Side-chain variants of a minibinder against a PASTA domain-containing protein

The target was a PASTA domain-containing protein from Pseudonocardiaceae, or possibly a single domain of it. The site considered here consisted largely of loops, with some strand and helix, and offered a mixture of aromatic, aliphatic and polar side chains.

Target sequence: MLKLALGVTLAAVATSCAPSQLGSTPGATPAPGHTTTTARPVEHWTMPNLVGSGLQDAQDAIQKLTGNVVFFTSSHDVSGQGRHQILDRNWKVCDQNIAAGQQIQVGVKIDFGVVKTTEKCP

Starting binder, 80 residues: QEEFYIDETEYKDLREIYLKNKKRIRKIYKKLPPSVKILFYKFERGEDIDEDIEELKKLSDEDWDVFKHFLRYKRYKYLQ

The two are predicted to dock like this:
Amino acid sequence: MLKLALGVTLAAVATSCAPSQLGSTPGATPAPGHTTTTARPVEHWTMPNLVGSGLQDAQDAIQKLTGNVVFFTSSHDVSGQGRHQILDRNWKVCDQNIAAGQQIQVGVKIDFGVVKTTEKCP
Amino acid sequence: QEEFYIDETEYKDLREIYLKNKKRIRKIYKKLPPSVKILFYKFERGEDIDEDIEELKKLSDEDWDVFKHFLRYKRYKYLQ
């Protein structure tokens, strides 16, 4: 008894190829934005000034700014005591390795120098 | 709720780091004394803890990075 083969393949939906090389394709309609900078450069953001913020807020701000593309940041204790930042709400930003106003992109390594909220920045 | 914001993408990324590094995290955790494990249990529940933990200062930067993301993952998961 032959097994019923259900060979219904979902038809490939719209071939929404709107690549930047669209212009030479026979029968292709030019995209409305064909002349724009259609080549997608790597997305960039402007580094905010987070000095004086709580460390948790600074990390959240970078995640929100970048839509989680820059998800992880690092931090270090600028007091020289080598303490790890476990509960980020207990720490505040004294410096940032990338100055406010600089452009950042995917792959950037952002690091905050921090002290406890009750301490003075050196 | 309003002190703690996490979107679903951030939670997924932390979860993936945890799953990818479970053996490494388990090795780090096993070497910690019980007193430190109690601190992390309290941290997971949102309590304040003494963050001056000598046993952590000896971790490599890579081990600390992985372990910190694990601690954040556990706390976020608990507080949701």

Each mutant was built on the best design so far, the working design, and compared with it. All structures and binding changes came from computation, and none was measured at the bench.

The first mutant, F43I, replaced an aromatic ring in the binder's second helix with a branched aliphatic group. The starting design could not be placed reliably on the target, so Phe43 had no assignable partners. Applied to the working design, F43I was predicted to disfavor binding. The mutant's placement was also uncertain, leaving no contacts to explain the result, and Phe43 stayed.

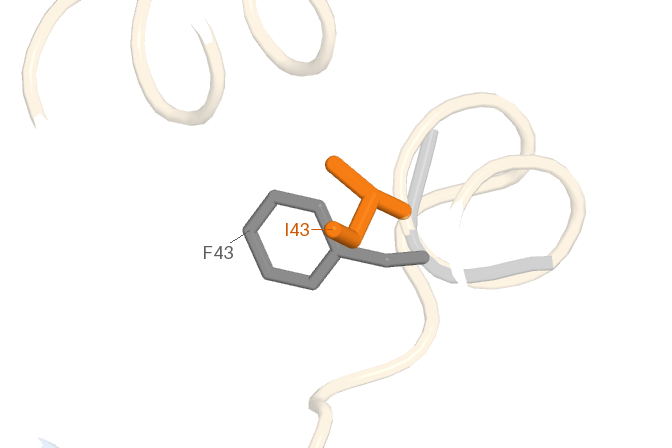
F43I, with the old binder laid onto the new pose and the old side chain gray, the new one orange and target residues blue, though none is near enough to appear here. The close-ups each come from a single predicted structure, whose polar contacts are dashed; the description keeps to bonds found in a majority of the models.

T9L+W64Y put a leucine in the binder's first helix and a smaller aromatic in its fourth, where neither original residue had defined contacts. The computed effect on binding was unfavorable. No dependable complex emerged, the two mutations could not be judged separately, and both were dropped.

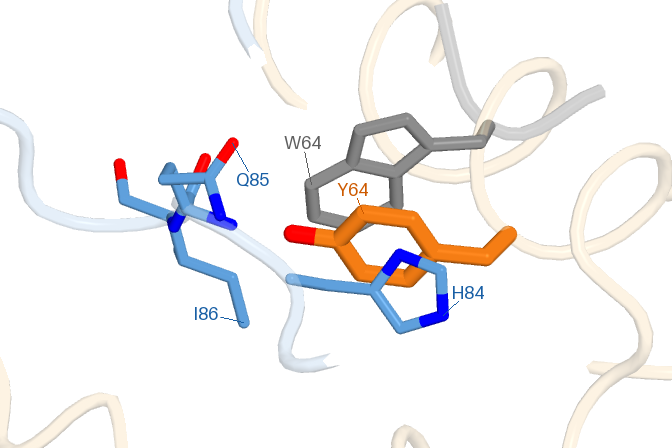
W64Y beside the target's His84, Gln85 and Ile86.

W64N exchanged the same binder tryptophan, its partners still unknown, for a small polar amide. Against the target, this variant was predicted to perform worse than the working design. Its position remained unresolved, so loss of aromatic surface was only a possible cause, and the mutation was set aside.

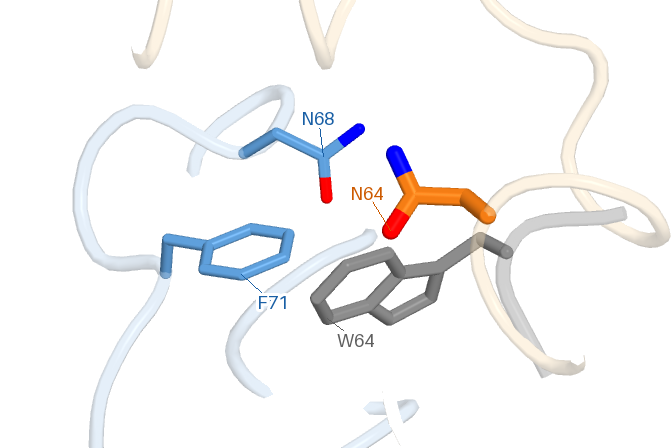
W64N with the target's Asn68 and Phe71, the old binder laid onto the new pose.

W64F kept an aromatic ring at that position while removing the indole nitrogen. Compared with the working design, modelled binding was weaker. Again there was no trustworthy geometry, but the result suggested that aromatic character alone could not replace the binder's Trp64, which was retained.

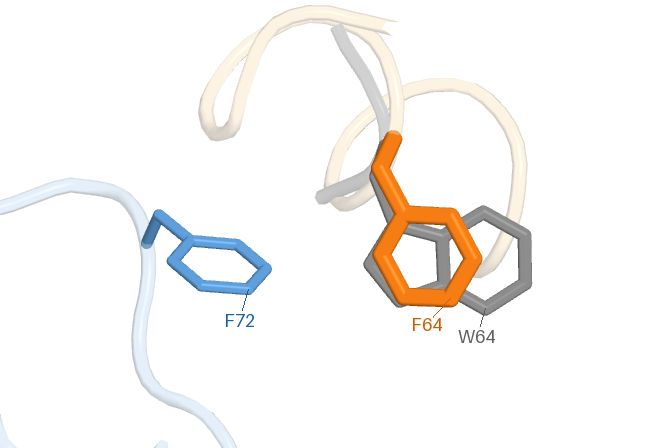
W64F with the target's Phe72, the old binder laid onto the new pose.

Y76D put a short acid in the binder's fourth helix, in place of a tyrosine with no established partners on the target. Upon this mutation, the complex was predicted to form less readily than with the working design. The mutant could not be positioned reliably either, so no contacts accounted for the loss, and Tyr76 was kept.

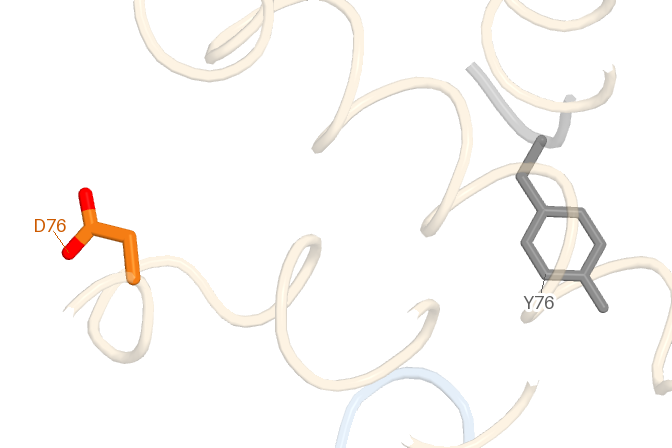
Y76D, with the old binder laid onto the new pose and no target residue close enough to be drawn.

I17Y introduced a phenol ring into the binder's first helix, replacing an isoleucine with no assignable contacts. In the working design, this change was predicted to favor binding. The binder now took up a defined position, with its Tyr17 against the target's Phe72. The longer, flatter side chain probably gave that loop phenylalanine a better surface to rest on. I17Y was carried forward.

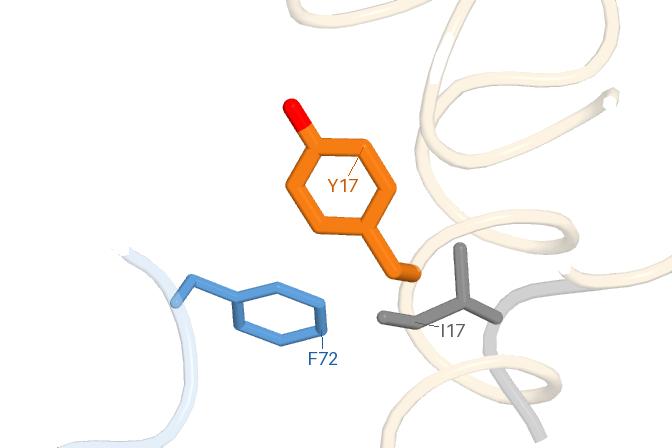
I17Y beside the target's Phe72.

E51M+S60Q altered two binder loop positions. Glu51 had hydrogen-bonded to the target's Asn90 and Trp91 and to the backbone of its Ile86 and Leu87, while lying against Ile86, Leu87 and Trp91. Ser60 had only grazed the target's His84. The pair's predicted effect on binding was highly unfavorable, and the defined placement disappeared. Methionine cannot reproduce a carboxylate's hydrogen bonds, a plausible cause, although S60Q may have contributed. Neither was kept.

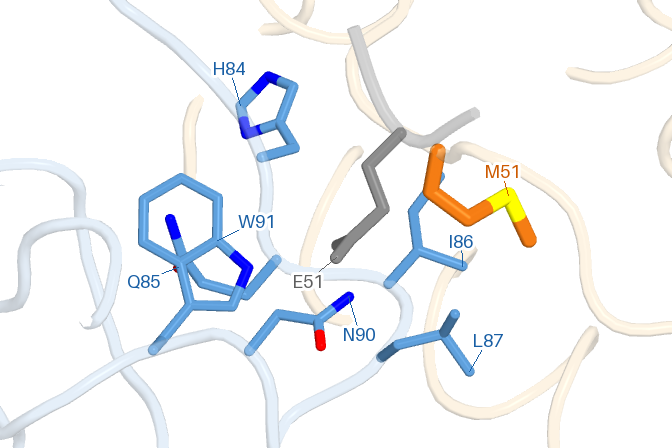
E51M, laid onto the earlier pose, with the target's Ile86, Leu87, Asn90 and Trp91.

D13E+D52L lengthened an acid in the binder's first helix and made a loop acid hydrophobic. Asp13 had brushed the target's Asn68 and Phe72, and Asp52 had formed a salt bridge with the target's Lys116. The variant was predicted to perform far worse than the working design, with no reliable binding geometry remaining. Losing the salt bridge could account for this, but so could the longer acid, and the pair was discarded.

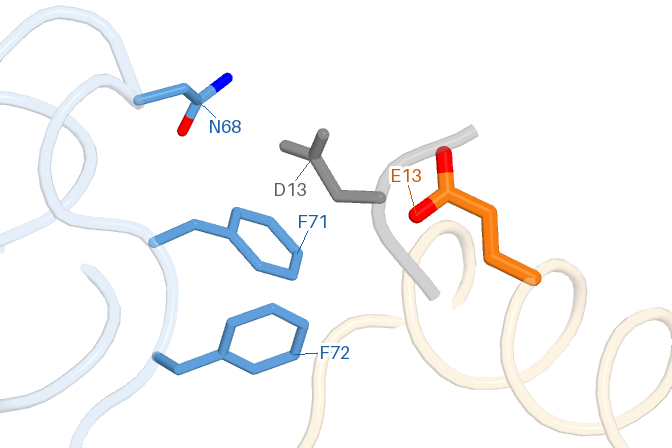
D13E, laid onto the earlier pose, with the target's Asn68, Phe71 and Phe72.

W64Y was then made alone, in the binder carrying Tyr17. Here Trp64 lay across the target's His84, Gln85 and Ile86 and hydrogen-bonded to the Gln85 backbone. Relative to the working design, computed binding was much weaker, and the mutant could no longer be placed with confidence. Tyrosine can donate a hydrogen bond, but from a different position on a smaller ring. The loop seemed to need the indole's particular shape and donor geometry, consistent with the asparagine and phenylalanine results, and tryptophan stayed.

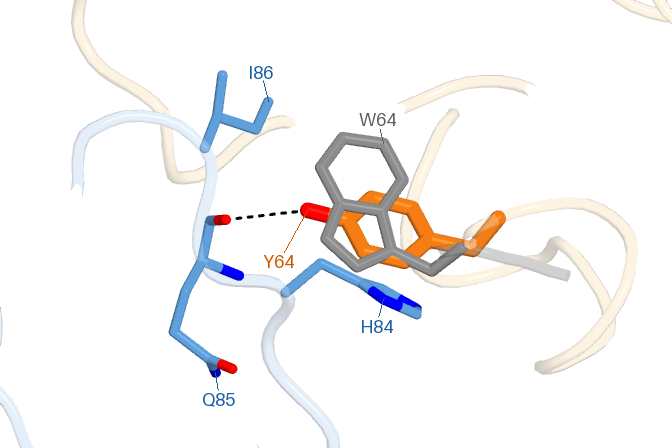
W64Y with the target's His84, Gln85 and Ile86.

E51F placed an aromatic ring where the binder's glutamate had hydrogen-bonded to the target's Ile86, Leu87, Asn90 and Trp91. With this mutation, the complex was predicted to form far less readily, and its geometry became ill-defined. Despite its greasy neighbors, this position apparently needed hydrogen-bond acceptors more than hydrophobic bulk, which also fitted the methionine mutant. The glutamate was retained.

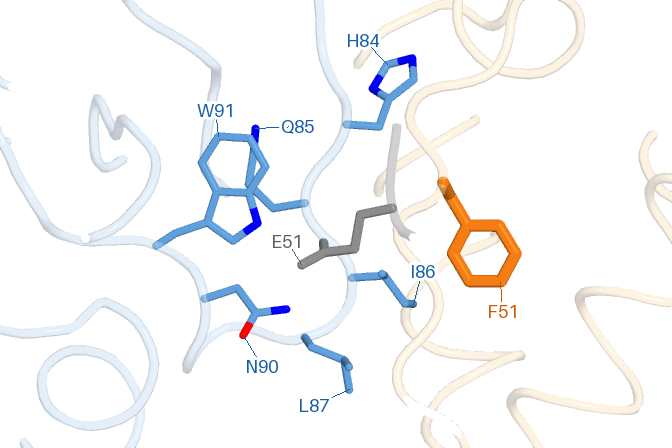
E51F among the target's Ile86, Leu87, Asn90 and Trp91.

F4W+D48T changed two binder loop residues. Phe4 had made no persistent target contact, while Asp48 had touched the target's Leu87 and formed a salt bridge with its Arg89. Applied together to the working design, the mutations were predicted to favor binding. Neither new residue held a steady contact, although the binder's Glu51 gained packing against the target's Asn90. The loop may have settled differently, but the contacts did not clearly explain the gain or show which mutation produced it. Both were carried forward.

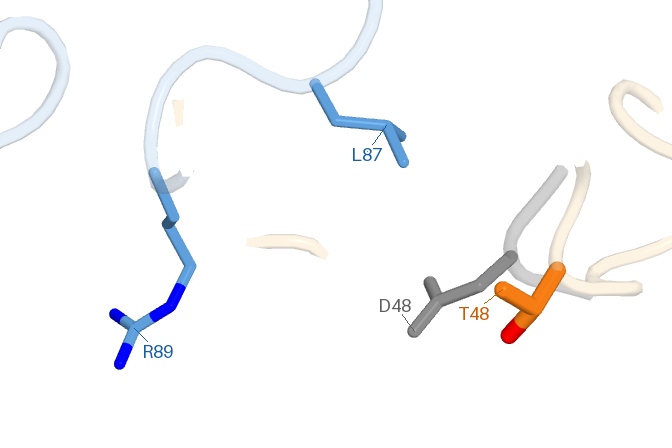
D48T with the target's Leu87 and Arg89.

D61N neutralized an aspartate in the binder's fourth helix that had hydrogen-bonded to the target's His84. The computed effect on binding was unfavorable. The binder adopted a different pose, with its Asn61 bonding to the target's Asn68 instead. The carboxylate was probably the better partner for histidine, helping to set the binder's orientation, and it stayed.

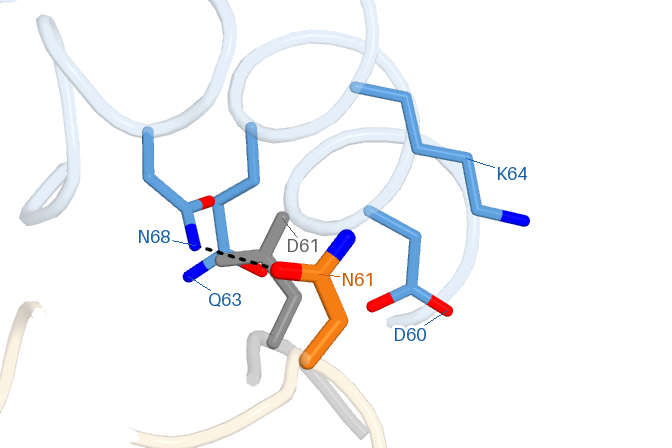
D61N with the target's Asp60, Gln63, Lys64 and Asn68, the old binder laid onto the new pose.

K68T shortened a residue further along that binder helix. Lys68 had made a salt bridge with the target's Asp88 and a hydrogen bond to its Gln85 backbone. Against the target, this variant was predicted to perform far worse than the working design. Threonine found no lasting partner and the binder shifted, its Trp64 losing both packing and hydrogen bonding to the target's Gln85, and its Lys57 leaving the target's Gly82. The lysine's reach and charge seemed to support the surrounding interface, and the mutation was dropped.

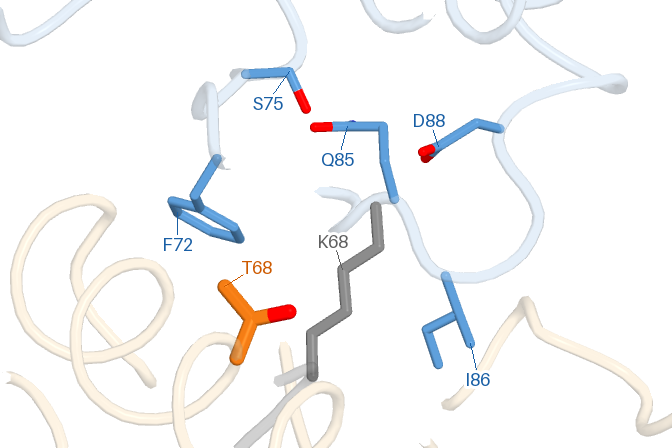
K68T with the target's Phe72, Ser75, Gln85, Ile86 and Asp88.

D13K reversed a charge in the binder's first helix, where Asp13 now rested against the target's Phe72. Compared with the working design, predicted binding was far stronger. Lys13 lay against the target's Phe71 and Phe72 and hydrogen-bonded to the backbone of its Asn68. The binder's Thr9, Leu56 and Lys57 also gained packing against the target's Asn68, His84 and Arg83, respectively. Lysine probably suited this spot because its methylenes could cover the rings while its amine reached a backbone carbonyl, a combination neither aspartate nor glutamate offers. D13K joined the working design.

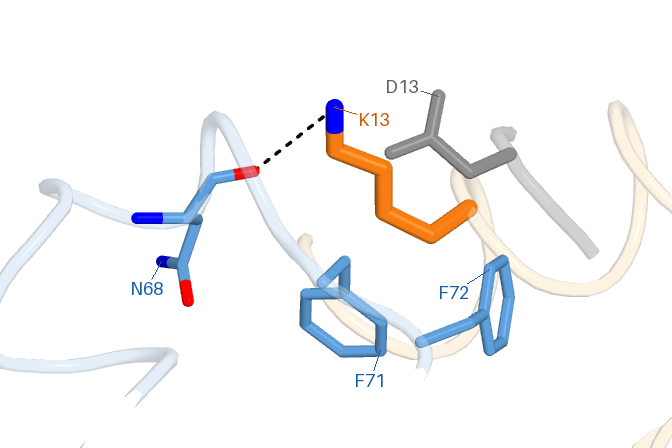
D13K with the target's Asn68, Phe71 and Phe72.

E10D trimmed a methylene from the binder's Glu10, which had leaned on the target's Phe71 from the same helix. Upon this change, the complex was predicted to form about as readily as before. Asp10 still reached the ring, although the binder's Thr9 lost touch with the target's Asn68. Either acid seemed long enough here, and the working design stayed unchanged.

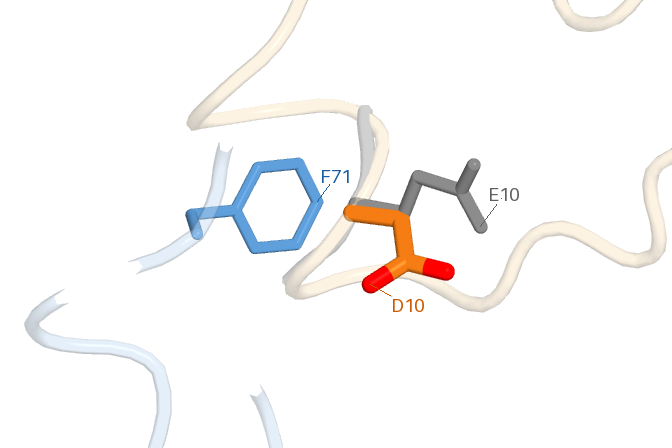
E10D beside the target's Phe71.

K68L substituted a hydrophobic side chain for the binder lysine that had linked the target's Asp88 and Gln85 backbone. Applied to the working design, it was predicted to disfavor binding. Leu68 settled against the target's Ile86, while the binder's Leu56 lost its packing against the target's His84. The new hydrophobic contact may explain why leucine cost less than threonine, but neither supplied the amine's polar interactions. Lysine was kept.

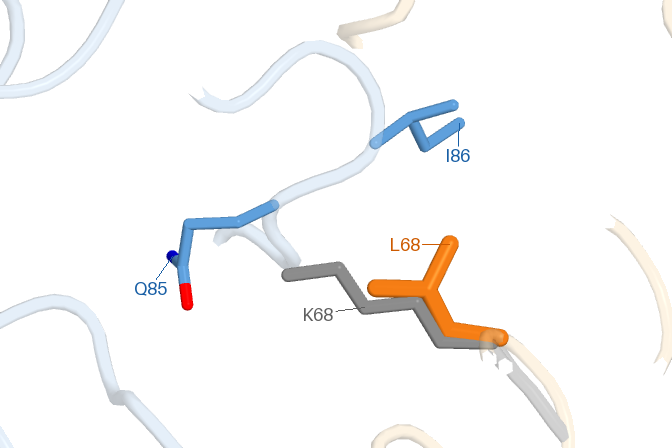
K68L with the target's Gln85 and Ile86, the old binder laid onto the new pose.

The best design overall carried F4W+D13K+I17Y+D48T. Its predicted binding was far better than that of the start, and its interface was modelled with confidence.

Final sequence: QEEWYIDETEYKKLREYYLKNKKRIRKIYKKLPPSVKILFYKFERGETIDEDIEELKKLSDEDWDVFKHFLRYKRYKYLQ

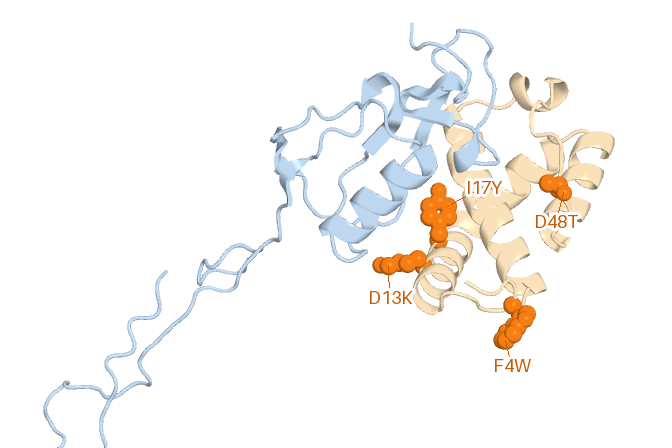
The whole final complex, with the target pale blue, the binder pale orange and side chains that differ from the start as orange spheres.

Taken together, the predictions favored a binder that engaged two neighboring patches. Over the target's Phe71 and Phe72, they preferred an aromatic residue at binder position 17 and a long side chain ending in a hydrogen-bond donor at 13, with either acid tolerated at 10. Along the target's stretch from His84 to Trp91, they favored a glutamate at binder position 51 to accept hydrogen bonds, an aspartate at 61 for the histidine, a tryptophan at 64 to cover the loop and bond to its backbone, and a lysine at 68 to reach the target's Asp88.

The case for keeping the binder's Phe43, which finally lay against the target's Ile86 and Leu87, and its Asp52, paired with the target's Lys116, was less direct. The salt bridge from binder position 48 appeared dispensable, at least alongside F4W. The changes to avoid in the binder, according to the predictions, were shrinking Trp64, neutralizing Asp61, shortening Lys68, and trading the polar tips of Glu51 or Lys68 for hydrophobic bulk.